The starting design was a 115-residue nanobody (VHH) directed at a peptide-methionine (R)-S-oxide reductase from Acidimicrobiales. All structures and binding outcomes described here were predicted by computation, and none was measured experimentally. Residues are numbered sequentially along each chain, without an antibody numbering scheme.

Target sequence: MQVSDHPDYRRTVETSSTTPDLTPDRATGLTPEQKRAAHAAANPDLSERLDAMAWHCTQEAGTEQAFTGIYWDEKRAGTYRCASCDATLFDSDDKFDSGCGWPSFTAPTHDRPTGEDVVDARTDSSHGMVRVETTCSACGAHLGHVFPDGPEPTGDRYCINSACIILEER

Starting nanobody: QVQLQESGGGLVQPGGSLRLSCAASGSIASIPGLGWYRQPPGKQREWVATINSGGITYYADSVKGRFAISRDNAKNTVYLQMNDLKPEDTAVYYCNARDFDSNSWGQGTQVTVSS

In silico complex, binder last:
């Protein structure tokens, strides 16, 4: 369940004094993988509530095919909540047409009274490729990646799997 | 990483047509997102059209029905046919090759729609 669940990433994290922490948890000291494990333990029906693509993306860091998700061309006003834990992550006011085939946002929502970050970012060191993975700060769900090729005012493009979010229309 | 070069820009009157070409230095057959973007004067770059590896096309609302993207995999070339051009279409047009975690850009070609 904990360390005995065999994720290679967990073993790497457990030796963190000699291995750079790819995704430091600024708030709790937990990695996204640890947050996902804790969330799944607290929510035993999670695998039944999430459809296969949502599970693949949020829990296994998968990526849906471009232009196959339901939100890449979505225009309705509202908030986008984490499919895994229901935390509010993005607002339609920050959504833009990126043309990449996935829903894209200039920033996570800032509509928290405390100003807490709702989306965490970490370097993803895939072989020969450097990307910045985005995860739900509350539950560790994988969401997608952020790129520095977005529009003003932020310059960022949060490229998010539709399967990882649910629109609450306003 | 494929290199991209746009051509075919120019000056055209409102209501006119123009065809842009984008030559790639290598195979485009498996690239999932080939597209066109534009940067109007004083504004940010915005998406125009995308064609996937299966030939399915997608358009921004502002150009639907007026622009047509196509690809010729044998020539490693992407095209943008622009019809019924309006002053608002004035921009530098950029070709782009993209997947989920990477993209390549051309140098751009100027399109000016002016009476």
């Amino acid at each position: 369940m904990q360390v005995s669940d065999h994720p290679d990433y967990r073993r790497t994290v457990e030796t963190s004094s000699t291995t750079p922490d790819l995704t430091p948890d600024r708030a709790t000291g937990l990695t996204p993988e640890q947050k996902r494990a804790a969330h799944a333990a607290a929510n035993p029906d999670l695998s039944e509530r999430l459809d296969a693509m949502a599970w693949h993306c949020t829990q296994e860091a998968g990526t849906e095919q471009a232009f196959t998700g339901i939100y890449w061309d979505e225009k309705r006003a509202g908030t986008y909540r984490c499919a895994s834990c229901d935390a509010t992550l993005f607002d339609s006011d920050d959504k833009f047409d990126s043309g990449c085939g996935w829903p894209s946002f200039t920033a996570p929502t800032h509509d928290r009274p405390t100003g807490e970050d709702v989306v965490d970012a970490r370097t993803d060191s895939s072989h020969g490729m450097v990307r910045v993975e985005t995860t739900c700060s509350a539950c560790g769900a994988h969401l997608g990646h952020v790129f520095p090729d977005g529009p003003e005012p932020t310059g960022d493009r949060y490229c998010i799997n539709s399967a990882c979010i649910i629109l609450e229309e306003r | 990483q494929v290199q991209l070069q746009e051509s075919g820009g120019g000056l055209v009157q409102p209501g006119g047509s123009l065809r842009l070409s984008c030559a790639a230095s290598g195979s485009i057959a498996s690239i999932p997102g080939l597209g066109w973007y534009r940067q109007p004067p004083g504004k940010q770059r915005e998406w125009v059209a995308t064609i996937n590896s299966g030939g399915i096309t997608y358009y921004a609302d502002s150009v639907k029905g007026r622009f047509a993207i196509s690809r010729d995999n044998a020539k490693n070339t992407v095209y943008l046919q622009m019809n019924d051009l309006k002053p608002e279409d004035t921009a530098v047009y950029y070709c782009n090759a993209r997947d989920f975690d990477s993209n390549s850009w051309g140098q751009g070609t100027q399109v000016t729609v002016s009476s």

The nanobody sat mostly against target loops. In its framework, Y37 and Q44 hydrogen-bonded to the backbone of target S98 and E152, respectively, while W47 lay against target W72, D97, S98 and G99. In CDR2, T50 touched target F67 and bonded to the G99 backbone, and Y58 rested on target F67 and W72. CDR3 contributed R98, F100, D101 and N103, with D101 forming a salt bridge to target R131.

## Design 1: Y58H/F100L

Binder Y58 lay against target F67 and W72, and binder F100 against target T63, W102, H145 and C159. The computed verdict on Y58H/F100L was reduced binding. The variant could not be placed reliably. Both substitutions shrank an aromatic side chain, which may have cost nonpolar contact.

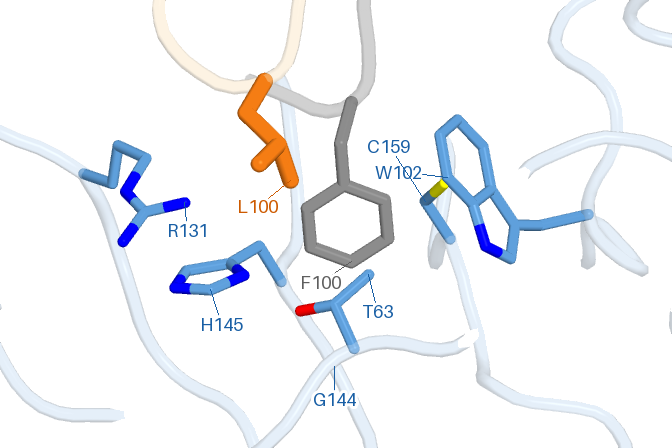
F100L near target T63, W102, H145 and C159, with the old side chain gray, the new one orange and target residues blue. Throughout, dashed lines are the polar contacts of just the one model drawn; the discussion ignores those that don't recur across predictions.

## Design 2: I31F/G33Q/S102T/N103G

Of the four binder residues replaced, only N103 had a steady contact, a hydrogen bond to target D149. After I31F/G33Q/S102T/N103G, the binder was predicted to bind much more tightly, and it became the best design so far. The bond to D149 was gone, but Q33 now lay against target C100 and hydrogen-bonded to its backbone. This new CDR1 contact plausibly helped, although the substitutions were not separated.

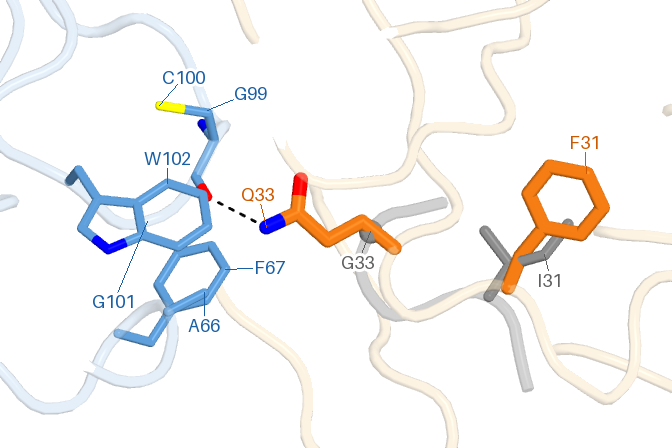
G33Q and I31F, with target F67, G99, C100 and W102.

## Design 3: Q33P/R98F/D101S/T102V

In Design 2, binder Q33 held target C100, R98 sat near the like-charged target R157, D101 touched target F147, and T102 had no stable partner. In modelled binding, Q33P/R98F/D101S/T102V made the binder far inferior to the best design so far. No dependable binding mode emerged. Losing the glutamine's hydrogen bond and both CDR3 charges may have outweighed any relief of repulsion.

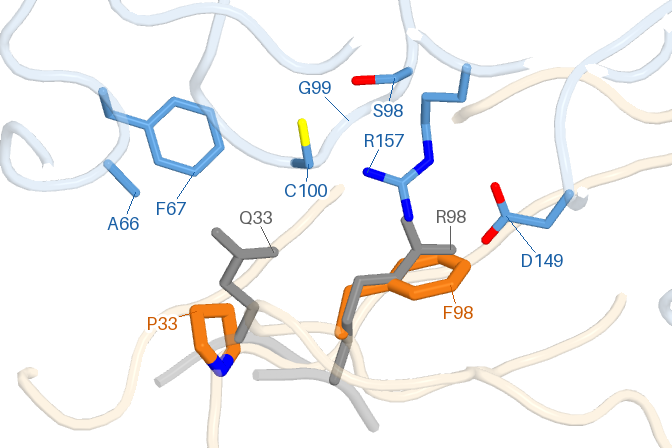
R98F and Q33P overlaid on the earlier design's pose, with target S98, C100, D149 and R157.

## Design 4: S30G/P32A/Q33A/T102S

Among these binder positions, only Q33 consistently met the target, at C100. Checked in silico, S30G/P32A/Q33A/T102S looked like a downgrade. None of the new residues held a contact. Alanine was probably too short to reach target C100, though the other substitutions may have contributed.

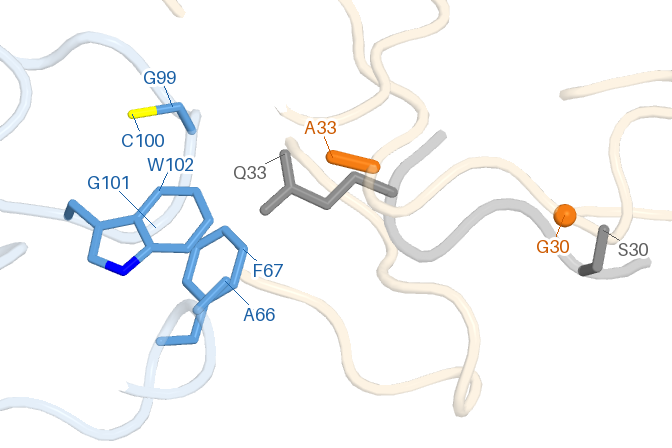
Q33A and S30G, with target F67, G99, C100 and W102.

## Design 5: Y58L/R98E/F100I/D101S

Binder Y58 covered target F67 and W72, R98 lay near target R157, F100 only grazed target R131 and F147, and D101 touched F147. Predicted binding after Y58L/R98E/F100I/D101S was much worse than that of the best design so far. The variant's position was uncertain. An acid at binder position 98 might have complemented R157, but any benefit was hidden in a variant that also lost two aromatic rings and the aspartate.

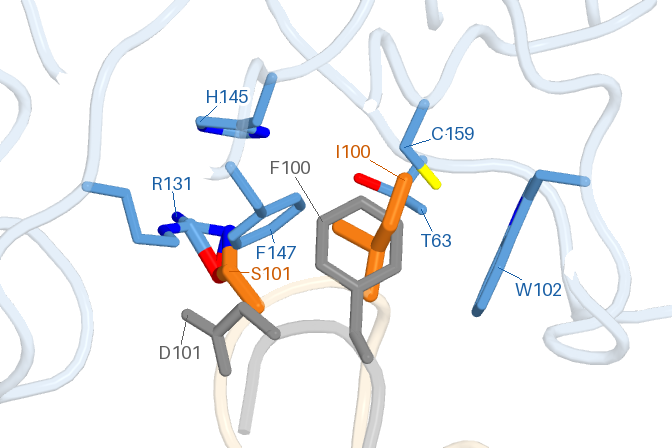
F100I and D101S, with target W102, R131, H145 and F147.

## Design 6: G103E

Binder G103, in CDR3, had no lasting contact with the target. Against the best design so far, the G103E variant lost heavily on predicted affinity. It found no reliable placement, which lost contacts cannot explain. The loop may have relied on glycine's flexibility, or the added charge may have been unwelcome near target D149, the partner of the original asparagine.

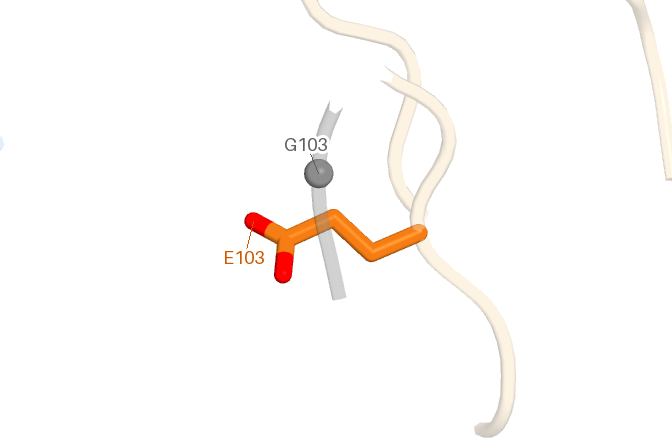
G103E, with no target residue close enough to be drawn.

## Design 7: Q33I

Binder Q33 both touched target C100 and hydrogen-bonded to its backbone. The computed verdict on Q33I was improved binding, and this design replaced Design 2 as the best so far. I33 kept the contact with C100 without the hydrogen bond. The bond was therefore dispensable, and a branched nonpolar side chain apparently suited the cysteine better than a flexible amide.

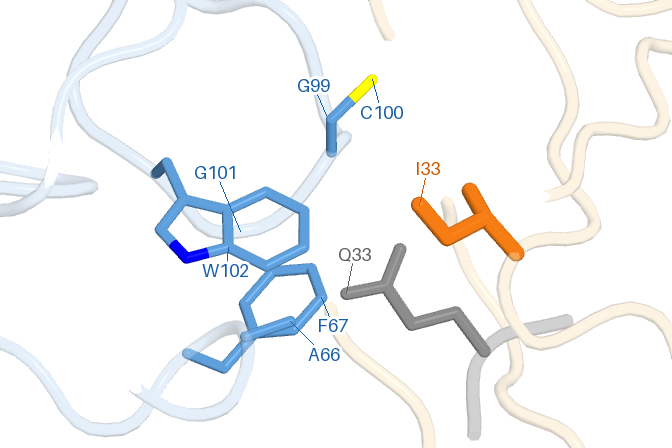
Q33I, with target F67, G99, C100 and W102.

## Design 8: T102N

In Design 7, binder T102 rested against target F147 and D149. After T102N, the binder was expected to bind more loosely. N102 kept neither contact. Threonine's branched, partly nonpolar side chain probably fitted against the phenylalanine ring in a way that the more polar asparagine could not.

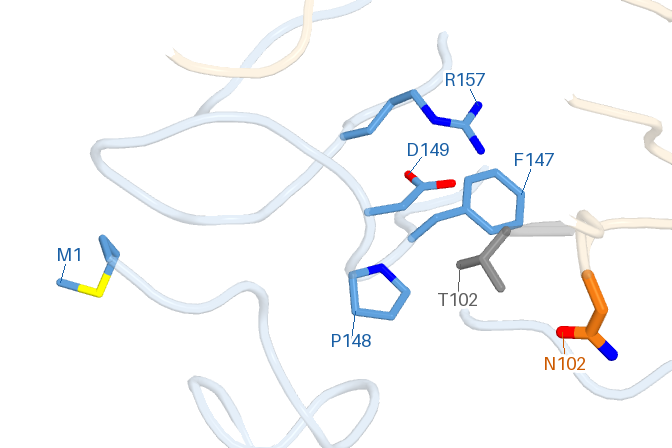
T102N, with target F147, P148, D149 and R157.

## Design 9: Y58V

Binder Y58 spanned target F67 and W72. In modelled binding, Y58V made the binder far inferior to the best design so far. V58 still touched both residues, so the identity of its partners did not explain the loss. Valine presumably covered much less of the two rings, suggesting that this patch needed a broad aromatic face.

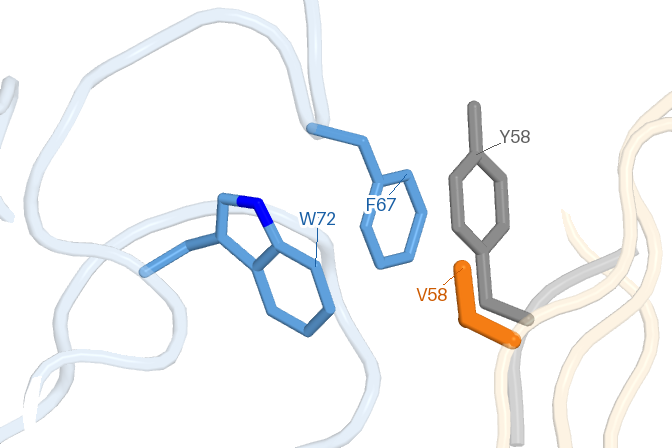
Y58V, with target F67 and W72.

## Design 10: R98K/F100L/D101Y/T102A

Binder R98 touched target C100 and formed a salt bridge with target D149, while remaining near R157. Binder F100 met target W102, the D101 backbone bonded to target R157, and T102 touched target F147 and D149. Checked in silico, R98K/F100L/D101Y/T102A looked like a severe downgrade. No trustworthy complex was obtained. Retaining a positive charge at binder position 98 was apparently insufficient when three other CDR3 contacts were altered.

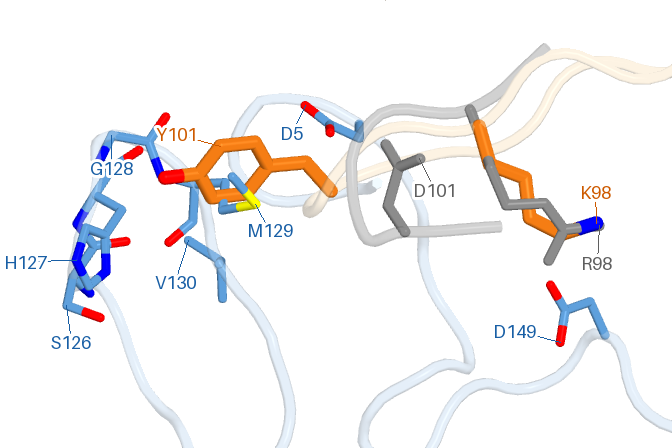
D101Y and R98K overlaid on the earlier design's pose, with target H127, M129, V130 and D149.

## Design 11: I33L/Y58D/F100H/T102V

Binder I33 contacted target C100, Y58 target F67 and W72, F100 target W102, and T102 target F147 and D149. Predicted binding after I33L/Y58D/F100H/T102V was far worse than that of the best design so far. The variant had no well-defined site. A short acid facing two aromatic rings made Y58D a likely contributor, and the conservative I33L and T102V could not be judged separately.

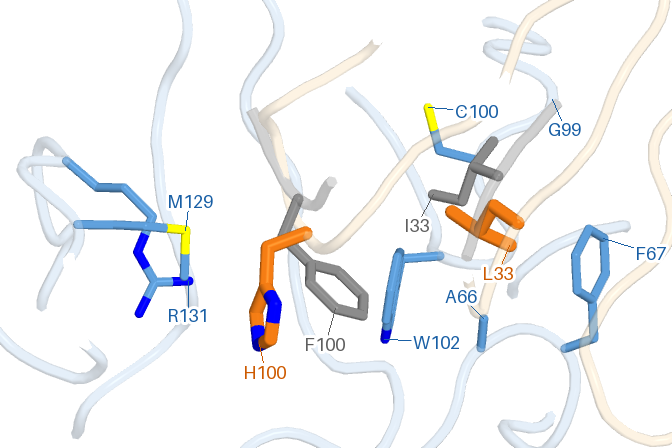
I33L and F100H, with target F67, C100, W102 and R131.

## Design 12: T50S/Y58K/R98Q/T102D

Binder T50 and Y58 shared target F67, with T50 also bonding to the target G99 backbone and Y58 touching W72. Binder R98 and T102 both engaged target D149. Against the best design so far, the T50S/Y58K/R98Q/T102D variant lost by a wide margin on predicted affinity. Its orientation was unresolved. Removing the salt bridge and placing an acid beside D149 could have added to the cost of losing the tyrosine ring.

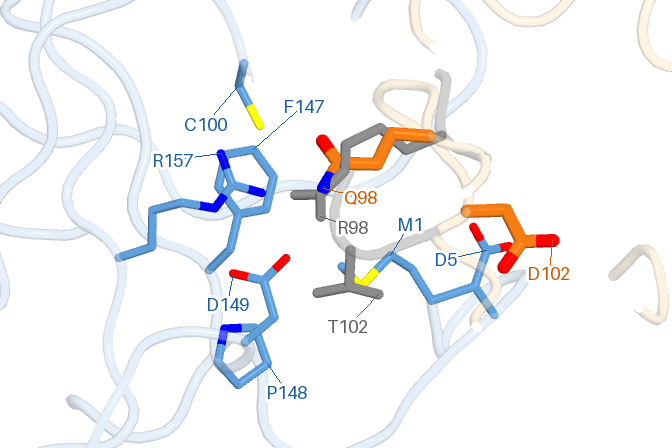
T102D and R98Q overlaid on the earlier design's pose, with target C100, F147, D149 and R157.

## Design 13: F31I/G54R/F100Y/T102S

Binder F31 and G54 had no steady partners, whereas F100 touched target W102 and T102 touched target F147 and D149. The computed verdict on F31I/G54R/F100Y/T102S was greatly reduced binding. The variant could not be positioned with confidence. Modest changes at the two contacting positions offered no clear explanation, and the other two substitutions may have altered loop shape.

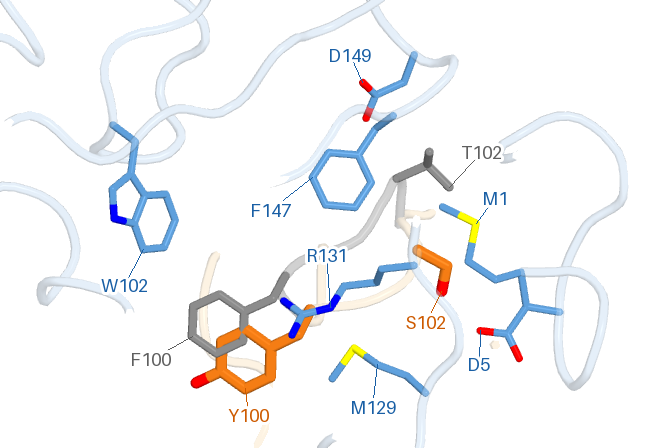
F100Y and T102S overlaid on the earlier design's pose, with target W102, R131, F147 and D149.

## Design 14: I33Q/T50D/Y58R/D101R

Binder I33 touched target C100, T50 and Y58 lay on the patch around target F67, and the D101 backbone bonded to target R157. After I33Q/T50D/Y58R/D101R, the binder was expected to bind far more loosely. No convincing arrangement was found. Beyond reversing an earlier gain at position 33, the substitutions put charges against an aromatic patch and an arginine near target arginines, both probably unfavorable.

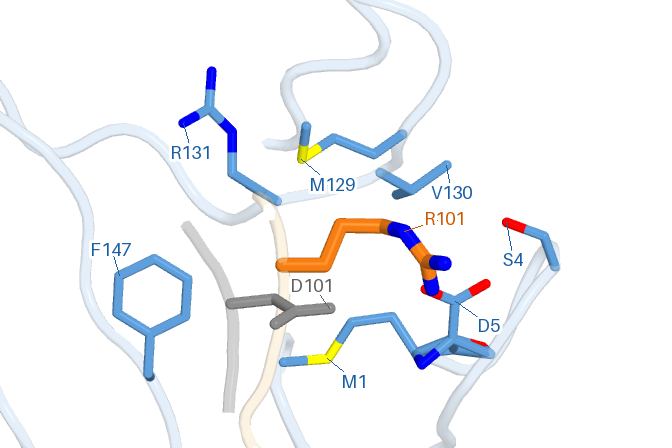
D101R overlaid on the earlier design's pose, with target M129, R131 and F147.

## Design 15: D101N

Binder D101 hydrogen-bonded through its backbone to target R157. In modelled binding, D101N made the binder far inferior to the best design so far. N101 bonded to target R131 instead, and the nanobody shifted, separating binder I33 from target C100 and binder T102 from target D149. Since the two side chains are similar in size, the negative charge probably helped hold CDR3 in place near these arginines.

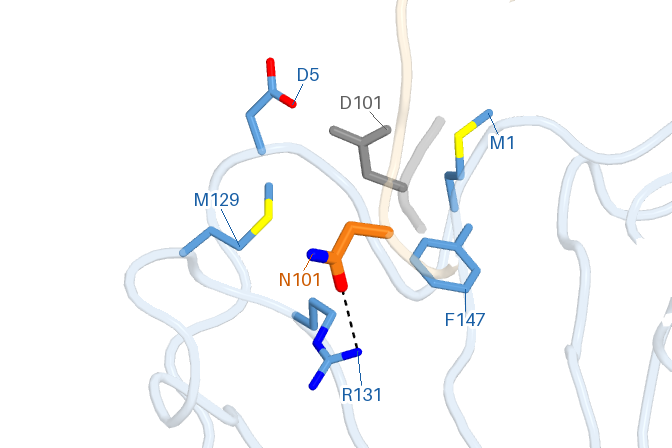
D101N, with target M129, R131 and F147.

## Design 16: S30G/P32D

Neither S30 nor P32, in the binder's CDR1, touched the target consistently. Checked in silico, S30G/P32D looked like an upgrade, and it succeeded Design 7 as the best design so far. The new residues also made no steady contacts, but binder I33 now reached target W102 as well as C100. The effect was probably indirect, with a reshaped loop seating the isoleucine better, and could not be assigned to either substitution alone.

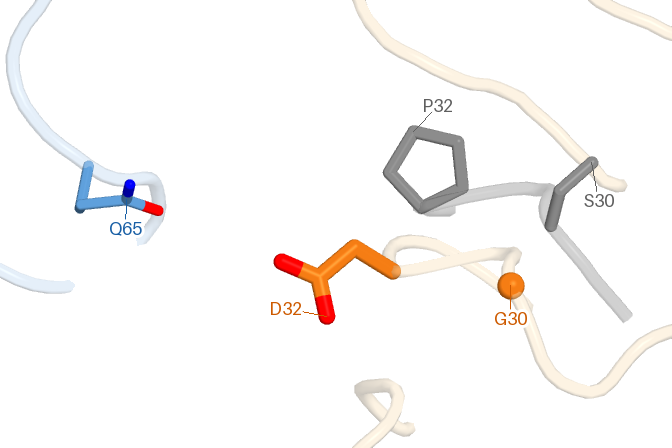
P32D and S30G, with target Q65.

## Design 17: Y58L/F100V

In Design 16, binder Y58 still lay on target F67 and W72, while F100 merely brushed target R131 and F147. Predicted binding after Y58L/F100V was much worse than that of the best design so far. The complex was poorly defined. The loss was consistent with the aromatic requirement suggested by Y58V, although F100V may have added to it.

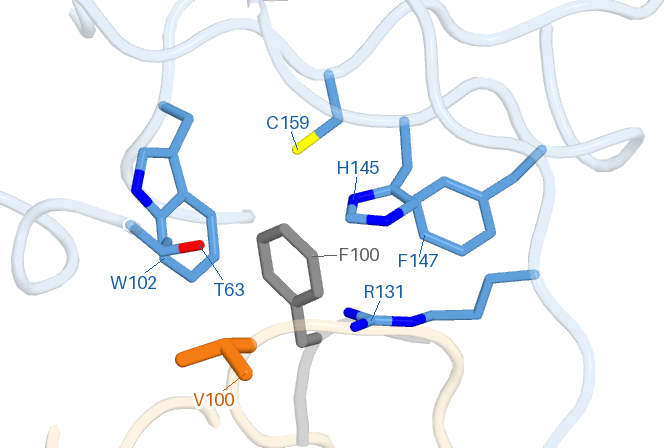
F100V, with target W102, R131, H145 and F147.

## The final design and what the target favored

Design 16 was the best overall, with a confidently modelled interface and far stronger predicted binding than the start. It carried S30G/I31F/P32D/G33I/S102T/N103G, accumulated through Designs 2, 7 and 16.

Final nanobody: QVQLQESGGGLVQPGGSLRLSCAASGSIAGFDILGWYRQPPGKQREWVATINSGGITYYADSVKGRFAISRDNAKNTVYLQMNDLKPEDTAVYYCNARDFDTGSWGQGTQVTVSS

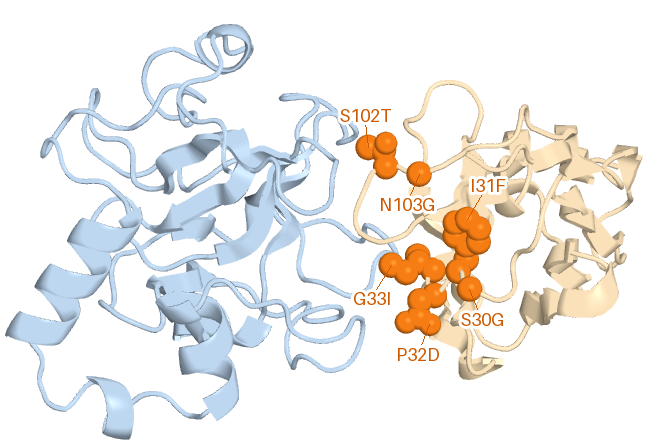
The whole final complex, with the target pale blue, the binder pale orange and side chains that differ from the start shown as orange spheres.

The predictions favored an interface built on binder Y37, Q44 and T50, which hydrogen-bonded to the target backbone, and on W47 and Y58, which covered the region around target W72 and F67. Of these, position 58 was tested most often and appeared to need a large aromatic side chain. The framework contacts persisted but were never varied. At binder position 33, isoleucine against target C100 and W102 was preferred, supported by a CDR1 containing G30 and D32.

In CDR3, the predictions favored an acid at position 101, by target F147 and the nearby arginines, threonine at 102 against target F147 and D149, and glycine over glutamate at 103. Binder R98 and F100 seemed worth keeping, although they were only replaced alongside other residues. The changes to avoid, on these predictions, were shrinking or charging binder position 58, neutralizing D101, putting asparagine at 102 or glutamate at 103, and replacing several established contact residues at once.